Side-chain replacements in a minibinder against a bacterial glyoxalase

The target was a bacterial glyoxalase. The site comprised neighbouring strands, a helix and adjoining loops, with both nonpolar and charged side chains.

Target sequence: MTEKKRPSKSHVAFEAKNKKQVDAWYKAALKAGAKDNGGPGYRTEYWPGYYAAFVYDPDGHNIEVVWWDYSKVAKKRK

Starting 75-residue minibinder: SNLVESIERRLRLFPGVIEGVDEELIRLVLRRFREGVRRGEKFFSFTVRSSSGTIFEAFVNLENYNYLRIRVIAQ

Predicted starting complex, target first:
């Protein structure tokens, strides 16, 4: 019997306290042998203050560190 | 089970890179994560305390993605 196979899309994210932690984590991850999957920067397509960096783990899966910059989302956000 | 193994491998890349994240914390997170999965929960959260006293919150969303997010909520 063959189960329907879907690629397991999995995402482990760690929430940083500030922008500097995202930048530092990314640099450290690359030094430790992770592969680049998107350097530190805002990802406004996700959320206006979504500041994140991404690497691939040794198995090619996504690892992310994200900072939620609430200063980009005022309470009168359009 | 391959979901749990995938999450475990990725979590084990944080010890020594993120302050306050050690092997004991990873074991606690995985234990709580596995419990939720076994209960069939698709959205759940939990807190764990590291050996250094740091409190972490984990948020799990298995509805659309196999997603686990961890943040520090107290040190």
């Amino acid at each position: 019997m063959t189960e329907k196979k879907r690629p397991s899309k999995s995402h482990v994210a760690f929430e940083a306290k500030n922008k500097k932690q995202v930048d530092a984590w990314y640099k450290a991850a690359l030094k430790a042998g992770a592969k680049d999957n998107g350097g530190p920067g805002y990802r406004t397509e996700y959320w206006p203050g979504y500041y994140a960096a991404f690497v691939y783990d040794p198995d090619g899966h996504n690892i992310e560190v994200v900072w939620w910059d609430y200063s980009k989302v005022a309470k009168k956000r359009k | 089970s391959n979901l749990v193994e995938s999450i475990e491998r990725r979590l084990r890349l944080f010890p020594g890179v993120i302050e306050g994240v050690d092997e004991e914390l990873i074991r606690l997170v995985l234990r709580r994560f596995r419990e939720g999965v076994r209960r069939g929960e698709k959205f759940f959260s939990f807190t764990v305390r590291s050996s250094s006293g740091t409190i972490f919150e984990a948020f799990v969303n298995l509805e659309n993605y196999n997603y686990l997010r961890i943040r520090v909520i107290a040190q």

All structures and outcomes came from computation, and none was measured experimentally. The starting design had no reliable placement on the target.

(1) The first candidate carried methionine in place of Tyr67, a residue of the binder's third strand with no assignable contacts. The modelled interface was essentially unchanged. Placement remained uncertain, and the starting design was kept.

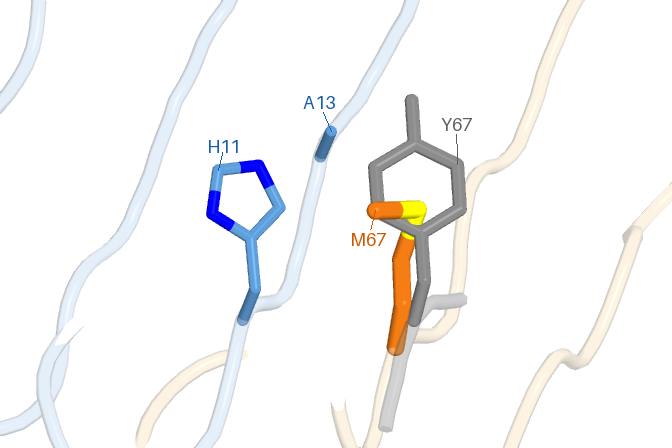
Methionine (orange) in place of Tyr67 (gray), with target His11 and Ala13 (blue). These views use one predicted model apiece and draw its polar contacts as dashes; the text goes by what most predictions agree on, which may be fewer bonds.

(2) Tyrosine was tried in place of the adjacent Asn66, whose partners were also unknown. The modelled interface deteriorated, and asparagine stayed. No dependable arrangement emerged to explain why.

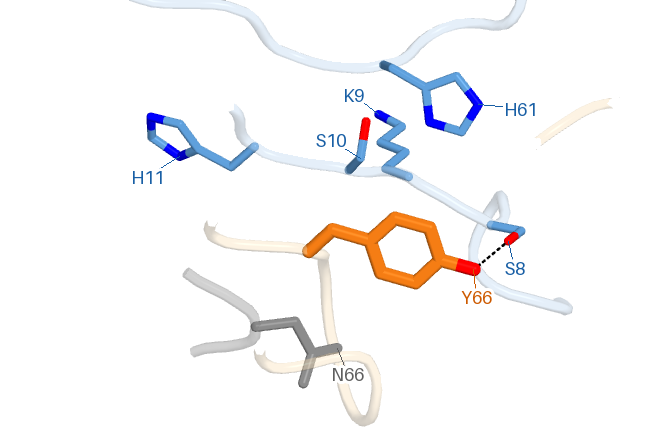
Tyrosine in place of Asn66, with target Ser8, Lys9, Ser10, His11 and His61.

(3) In a binder loop, leucine stood in place of Ile18, which had no defined contacts. By the model, binding was about as likely as before. The leucine lay against target Phe14, Trp25 and Val65, a plausible nonpolar match, but was not carried forward.

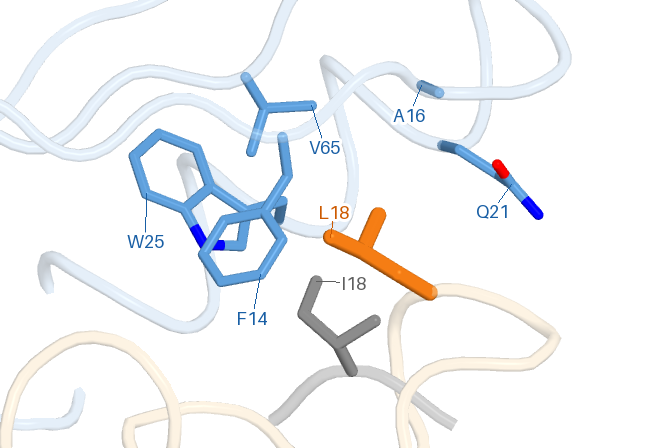
Leucine in place of Ile18, with target Phe14, Ala16, Gln21, Trp25 and Val65.

(4) The binder's third strand received tyrosine in place of Ile70, whose position against the target was unresolved. This candidate was less likely to bind, by the model, and was dropped. Its placement was too uncertain to suggest a cause.

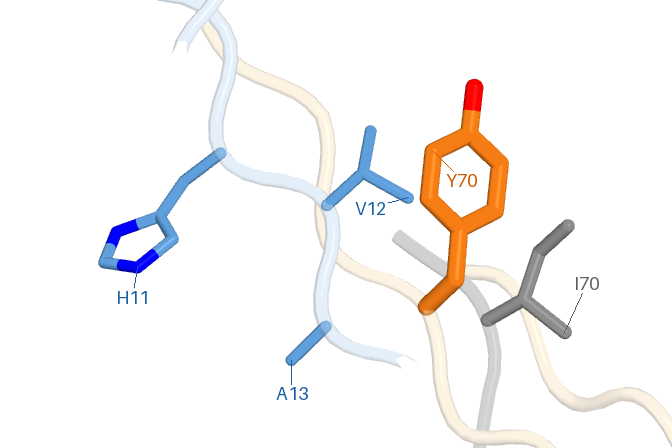
Tyrosine in place of Ile70, with the old binder overlaid on the new pose and target His11, Val12 and Ala13.

(5) Histidine was tested in place of binder Tyr67, still without known partners. The modelled interface neither improved nor deteriorated appreciably. No clear binding arrangement appeared, and tyrosine remained.

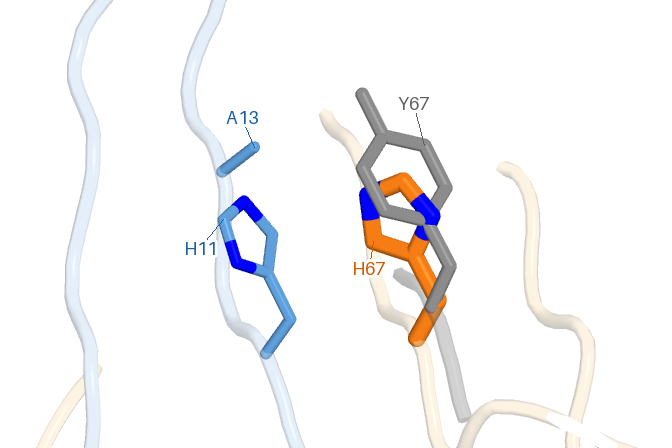
Histidine in place of Tyr67, with target His11 and Ala13.

(6) Serine went in place of Leu68, another third-strand binder residue lacking assigned contacts. The predicted likelihood of binding hardly moved. The binder still had no settled position, and leucine was retained.

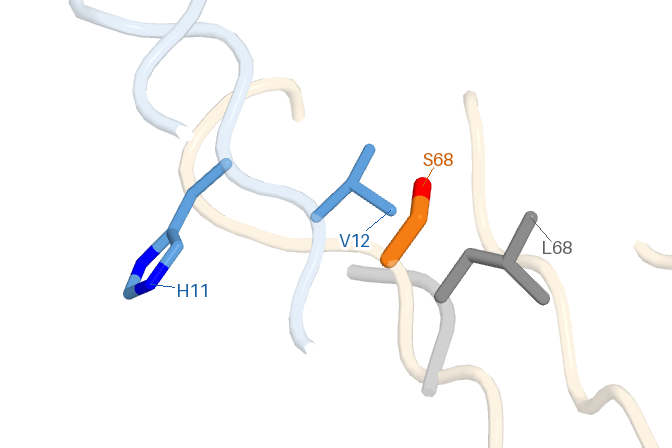
Serine in place of Leu68, with target His11 and Val12.

(7) This candidate had serine in place of Tyr67, whose contacts remained undefined. The modelled interface held about level. Although the serine rested against target His11, that brought no evident advantage, and it was not adopted.

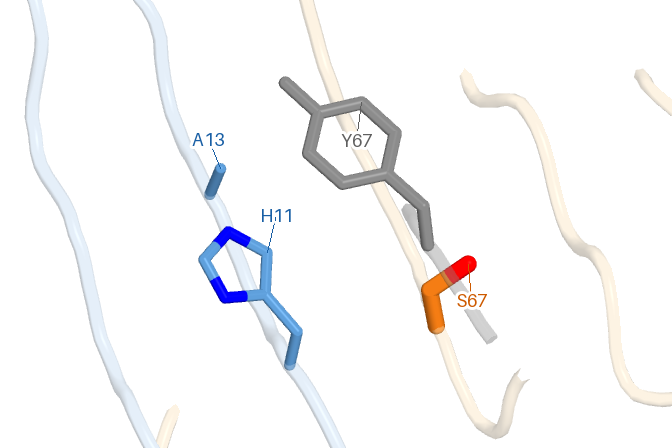
Serine in place of Tyr67, with target His11 and Ala13.

(8) Tyrosine in place of Phe56 added a hydroxyl to a second-strand binder residue with no established partner. Predicted binding was much the same. Placement stayed unresolved, and the starting sequence remained the best design so far.

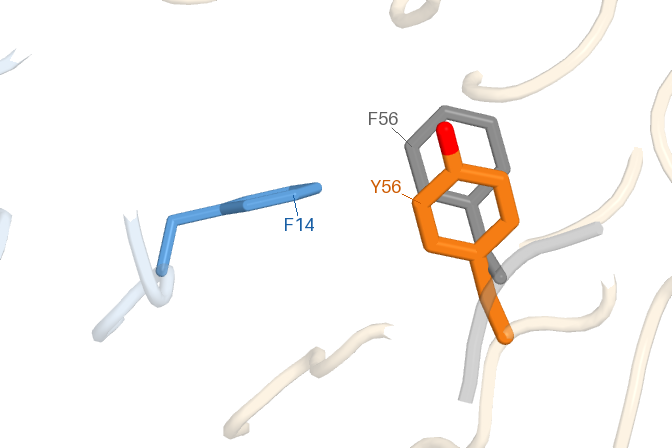
Tyrosine in place of Phe56, with target Phe14.

(9) The binder's first helix received glutamine in place of Arg10, for which no contacts could be assigned. The modelled interface improved, making this the best design so far. Gln10 lay against target Phe14 and Ile63 and hydrogen-bonded to target Trp25. A shorter, neutral side chain probably suited this largely nonpolar surface better than charged arginine, while still offering hydrogen bonds.

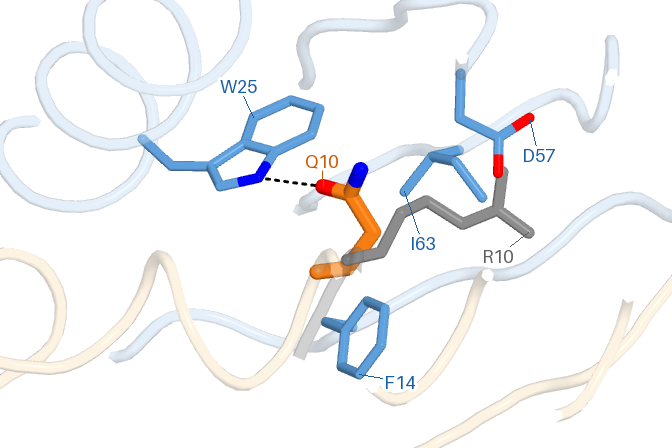
Glutamine in place of Arg10, with the old binder overlaid on the new pose and target Phe14, Trp25, Asp57 and Ile63.

(10) With Gln10 retained, the same helix took phenylalanine in place of Leu13, which had touched target Ala29 and Ala32. The modelled interface improved greatly, and this became the best design so far. Phe13 kept both contacts, reached target Ala34, Asp57, Pro58 and Ile63, and hydrogen-bonded through its backbone to target Trp25. The binder also shifted: Gln10 gained a hydrogen bond to target Ser10 and contacts with target Val12 and His61. Binder Asn2 lost its contacts with target Asp59 and His61, while binder Glu5 moved away from the like-charged Asp59. The larger ring probably filled the space between the target's helix and loops more completely, and reduced repulsion may have helped.

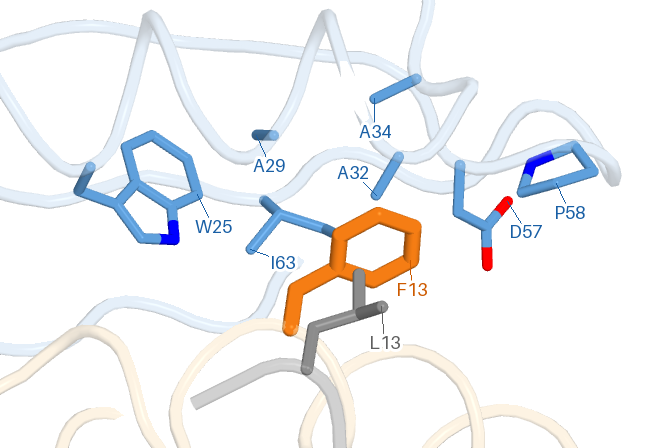
Phenylalanine in place of Leu13, with the old binder overlaid on the new pose and target Trp25, Ala29, Ala32, Ala34, Asp57, Pro58 and Ile63.

(11) In the binder carrying Gln10 and Phe13, leucine was put in place of Tyr67, which now lay against target His11. The modelled interface deteriorated sharply, and tyrosine was kept. Leucine only grazed His11, and binder Phe13 lost its hydrogen bond to target Trp25 and its contacts with Asp57 and Pro58. Tyrosine's ring may have steadied this arrangement; the earlier neutral replacements here were made in a binder with no settled placement to lose.

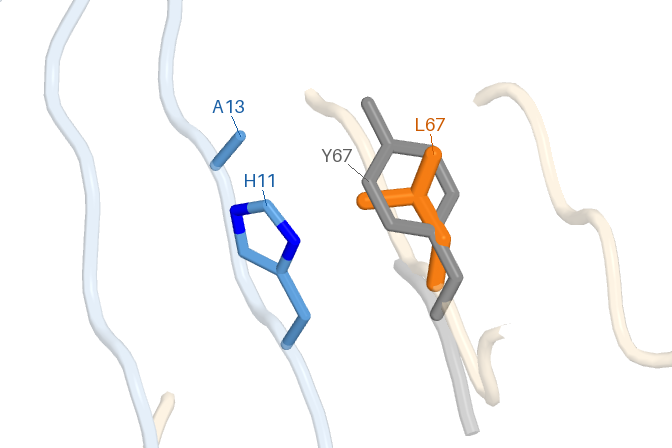
Leucine in place of Tyr67, with target His11 and Ala13.

(12) Serine was introduced in place of binder Ile70, which touched target Phe14 and shared backbone hydrogen bonds with target Ala13 and Glu15. By the model, the candidate was far less likely to bind, so it was discarded. Serine kept only the Ala13 bond. Binder Ile7 and Phe14 both left target Val12, although the latter gained target Ala29. Since tyrosine had also fared poorly here, isoleucine's nonpolar, strand-favoring shape probably mattered more than bulk.

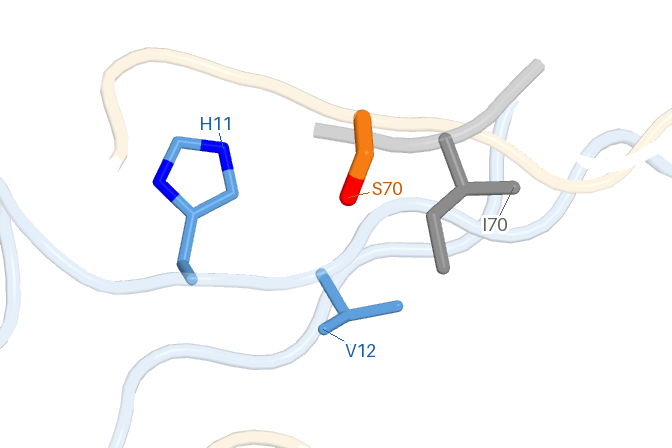
Serine in place of Ile70, with the old binder overlaid on the new pose and target His11 and Val12.

(13) Isoleucine was examined in place of binder Phe13, which spanned target Ala29, Ala32, Ala34, Asp57, Pro58 and Ile63. A large deterioration of the modelled interface followed, and phenylalanine stayed. Isoleucine reached only Ala29, and the backbone bond to target Trp25 disappeared. Like leucine, it apparently lacked the ring's reach.

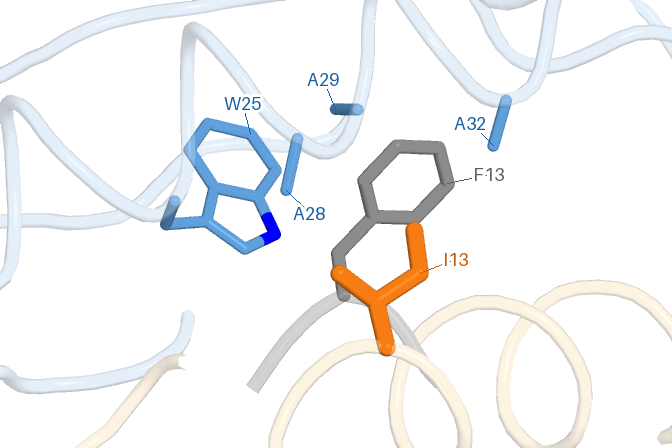
Isoleucine in place of Phe13, with the old binder overlaid on the new pose and target Trp25, Ala28, Ala29 and Ala32.

(14) The binder loop took tyrosine in place of Ile18, which sat against target Phe14, Trp25 and Val65. Binding became much less likely, by the model, and the replacement was rejected. Of those partners, tyrosine retained only Phe14. The binder shifted, bringing its Tyr65 onto target His11 but breaking the hydrogen bonds from Gln10 to target Ser10 and from Phe13 to target Trp25. Given leucine's neutral result in the starting design, this patch seemed to accommodate medium aliphatic side chains better than a large, hydroxyl-bearing ring.

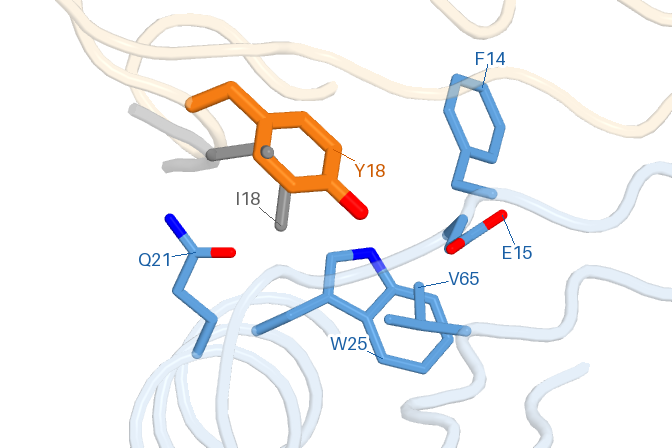
Tyrosine in place of Ile18, with target Phe14, Glu15, Gln21, Trp25 and Val65.

(15) Leucine was tried in place of Arg71, a third-strand binder residue resting against target Glu15. The modelled interface deteriorated markedly, so arginine was retained. Leucine made no lasting target contact. The binder moved, its Ser6 bonding to target Asp57 and its Gln10 trading target Val12, His61 and the Ser10 hydrogen bond for target Phe14. A positive charge near Glu15 may have helped position the strand, although Arg71 had shown no salt bridge.

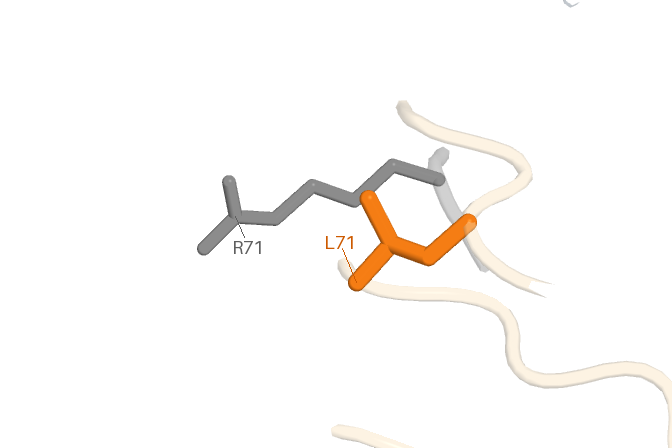
Leucine in place of Arg71, with the old binder overlaid on the new pose and no target residue near enough to draw.

(16) The next candidate had leucine in place of Gln10, which hydrogen-bonded to target Ser10 and the Asn62 backbone and touched target Val12, His61 and Ile63. It was far less likely to bind, by the model, and was set aside. Leucine merely brushed Ile63, and binder Phe14 lost target Val12 and Ile63. With arginine also inferior, the position appeared to favor a neutral side chain able to form hydrogen bonds.

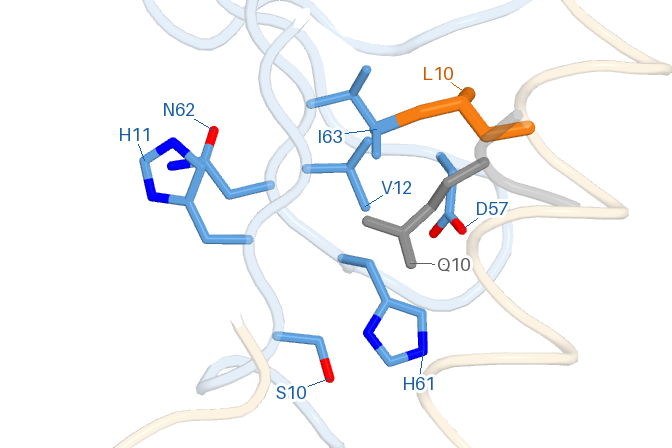
Leucine in place of Gln10, with target Ser10, His11, Val12, Asp57, His61, Asn62 and Ile63.

(17) The binder's first helix received histidine in place of Phe14, which contacted the target's Val12, Phe14, Trp25, Ile63 and Val65. The modelled interface deteriorated severely, and phenylalanine remained. Histidine held no consistent target contact, and new contacts from binder Leu11 and Pro15 did not compensate. The smaller, polar ring was probably a poor match for this hydrophobic patch.

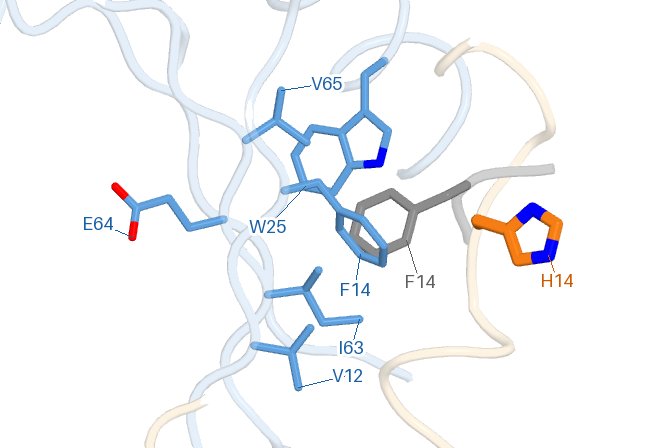
Histidine in place of binder Phe14, with target Val12, Phe14, Trp25, Ile63, Glu64 and Val65.

(18) On the same helix, histidine stood in place of Arg9, which formed a salt bridge with target Asp59. The modelled interface changed little, and the best design so far was kept. Histidine only skimmed target Asp57 and Asp59, suggesting that the salt bridge contributed little.

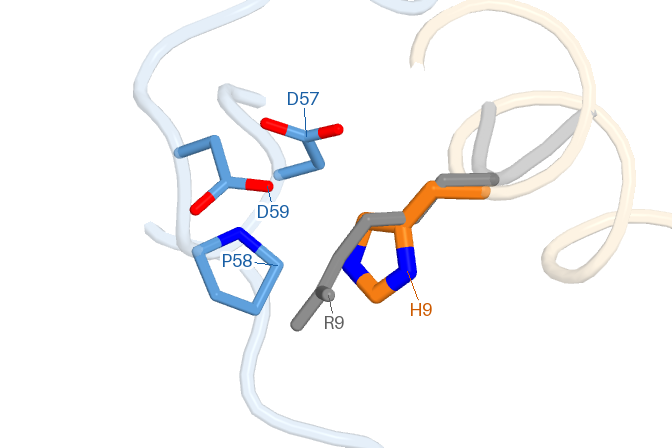
Histidine in place of Arg9, with target Asp57, Pro58 and Asp59.

The best design overall was candidate 10, with glutamine in place of Arg10 and phenylalanine in place of Leu13. By the model, it was far more likely to bind than the starting design, and its interface was predicted with confidence.

Final sequence: SNLVESIERQLRFFPGVIEGVDEELIRLVLRRFREGVRRGEKFFSFTVRSSSGTIFEAFVNLENYNYLRIRVIAQ

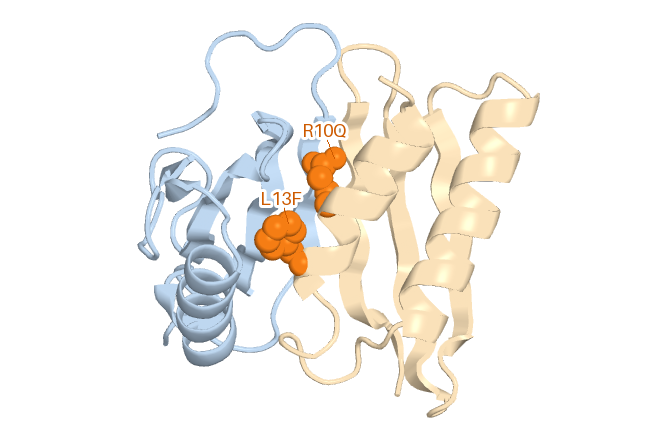
The final complex, with the target pale blue, the binder pale orange and the side chains that differ from the start as orange spheres.

The predictions favored a binder that covered the target's hydrophobic patch with a helix and loop while pairing a strand with the backbone of target His11, Ala13 and Glu15. On the binder helix, they favored a neutral, hydrogen-bonding glutamine at position 10, a far-reaching phenylalanine at 13, and another at 14 against target Trp25 and its nonpolar neighbours. Position 9 tolerated the loss of its salt bridge. Binder loop position 18 suited a medium aliphatic side chain, and the strand did best with asparagine at 66, tyrosine at 67, isoleucine at 70 and arginine at 71. The choices to avoid, by the model, were arginine or leucine at 10, smaller aliphatic residues at 13, histidine at 14, tyrosine at 18 or 66, serine or tyrosine at 70, and leucine at 67 or 71.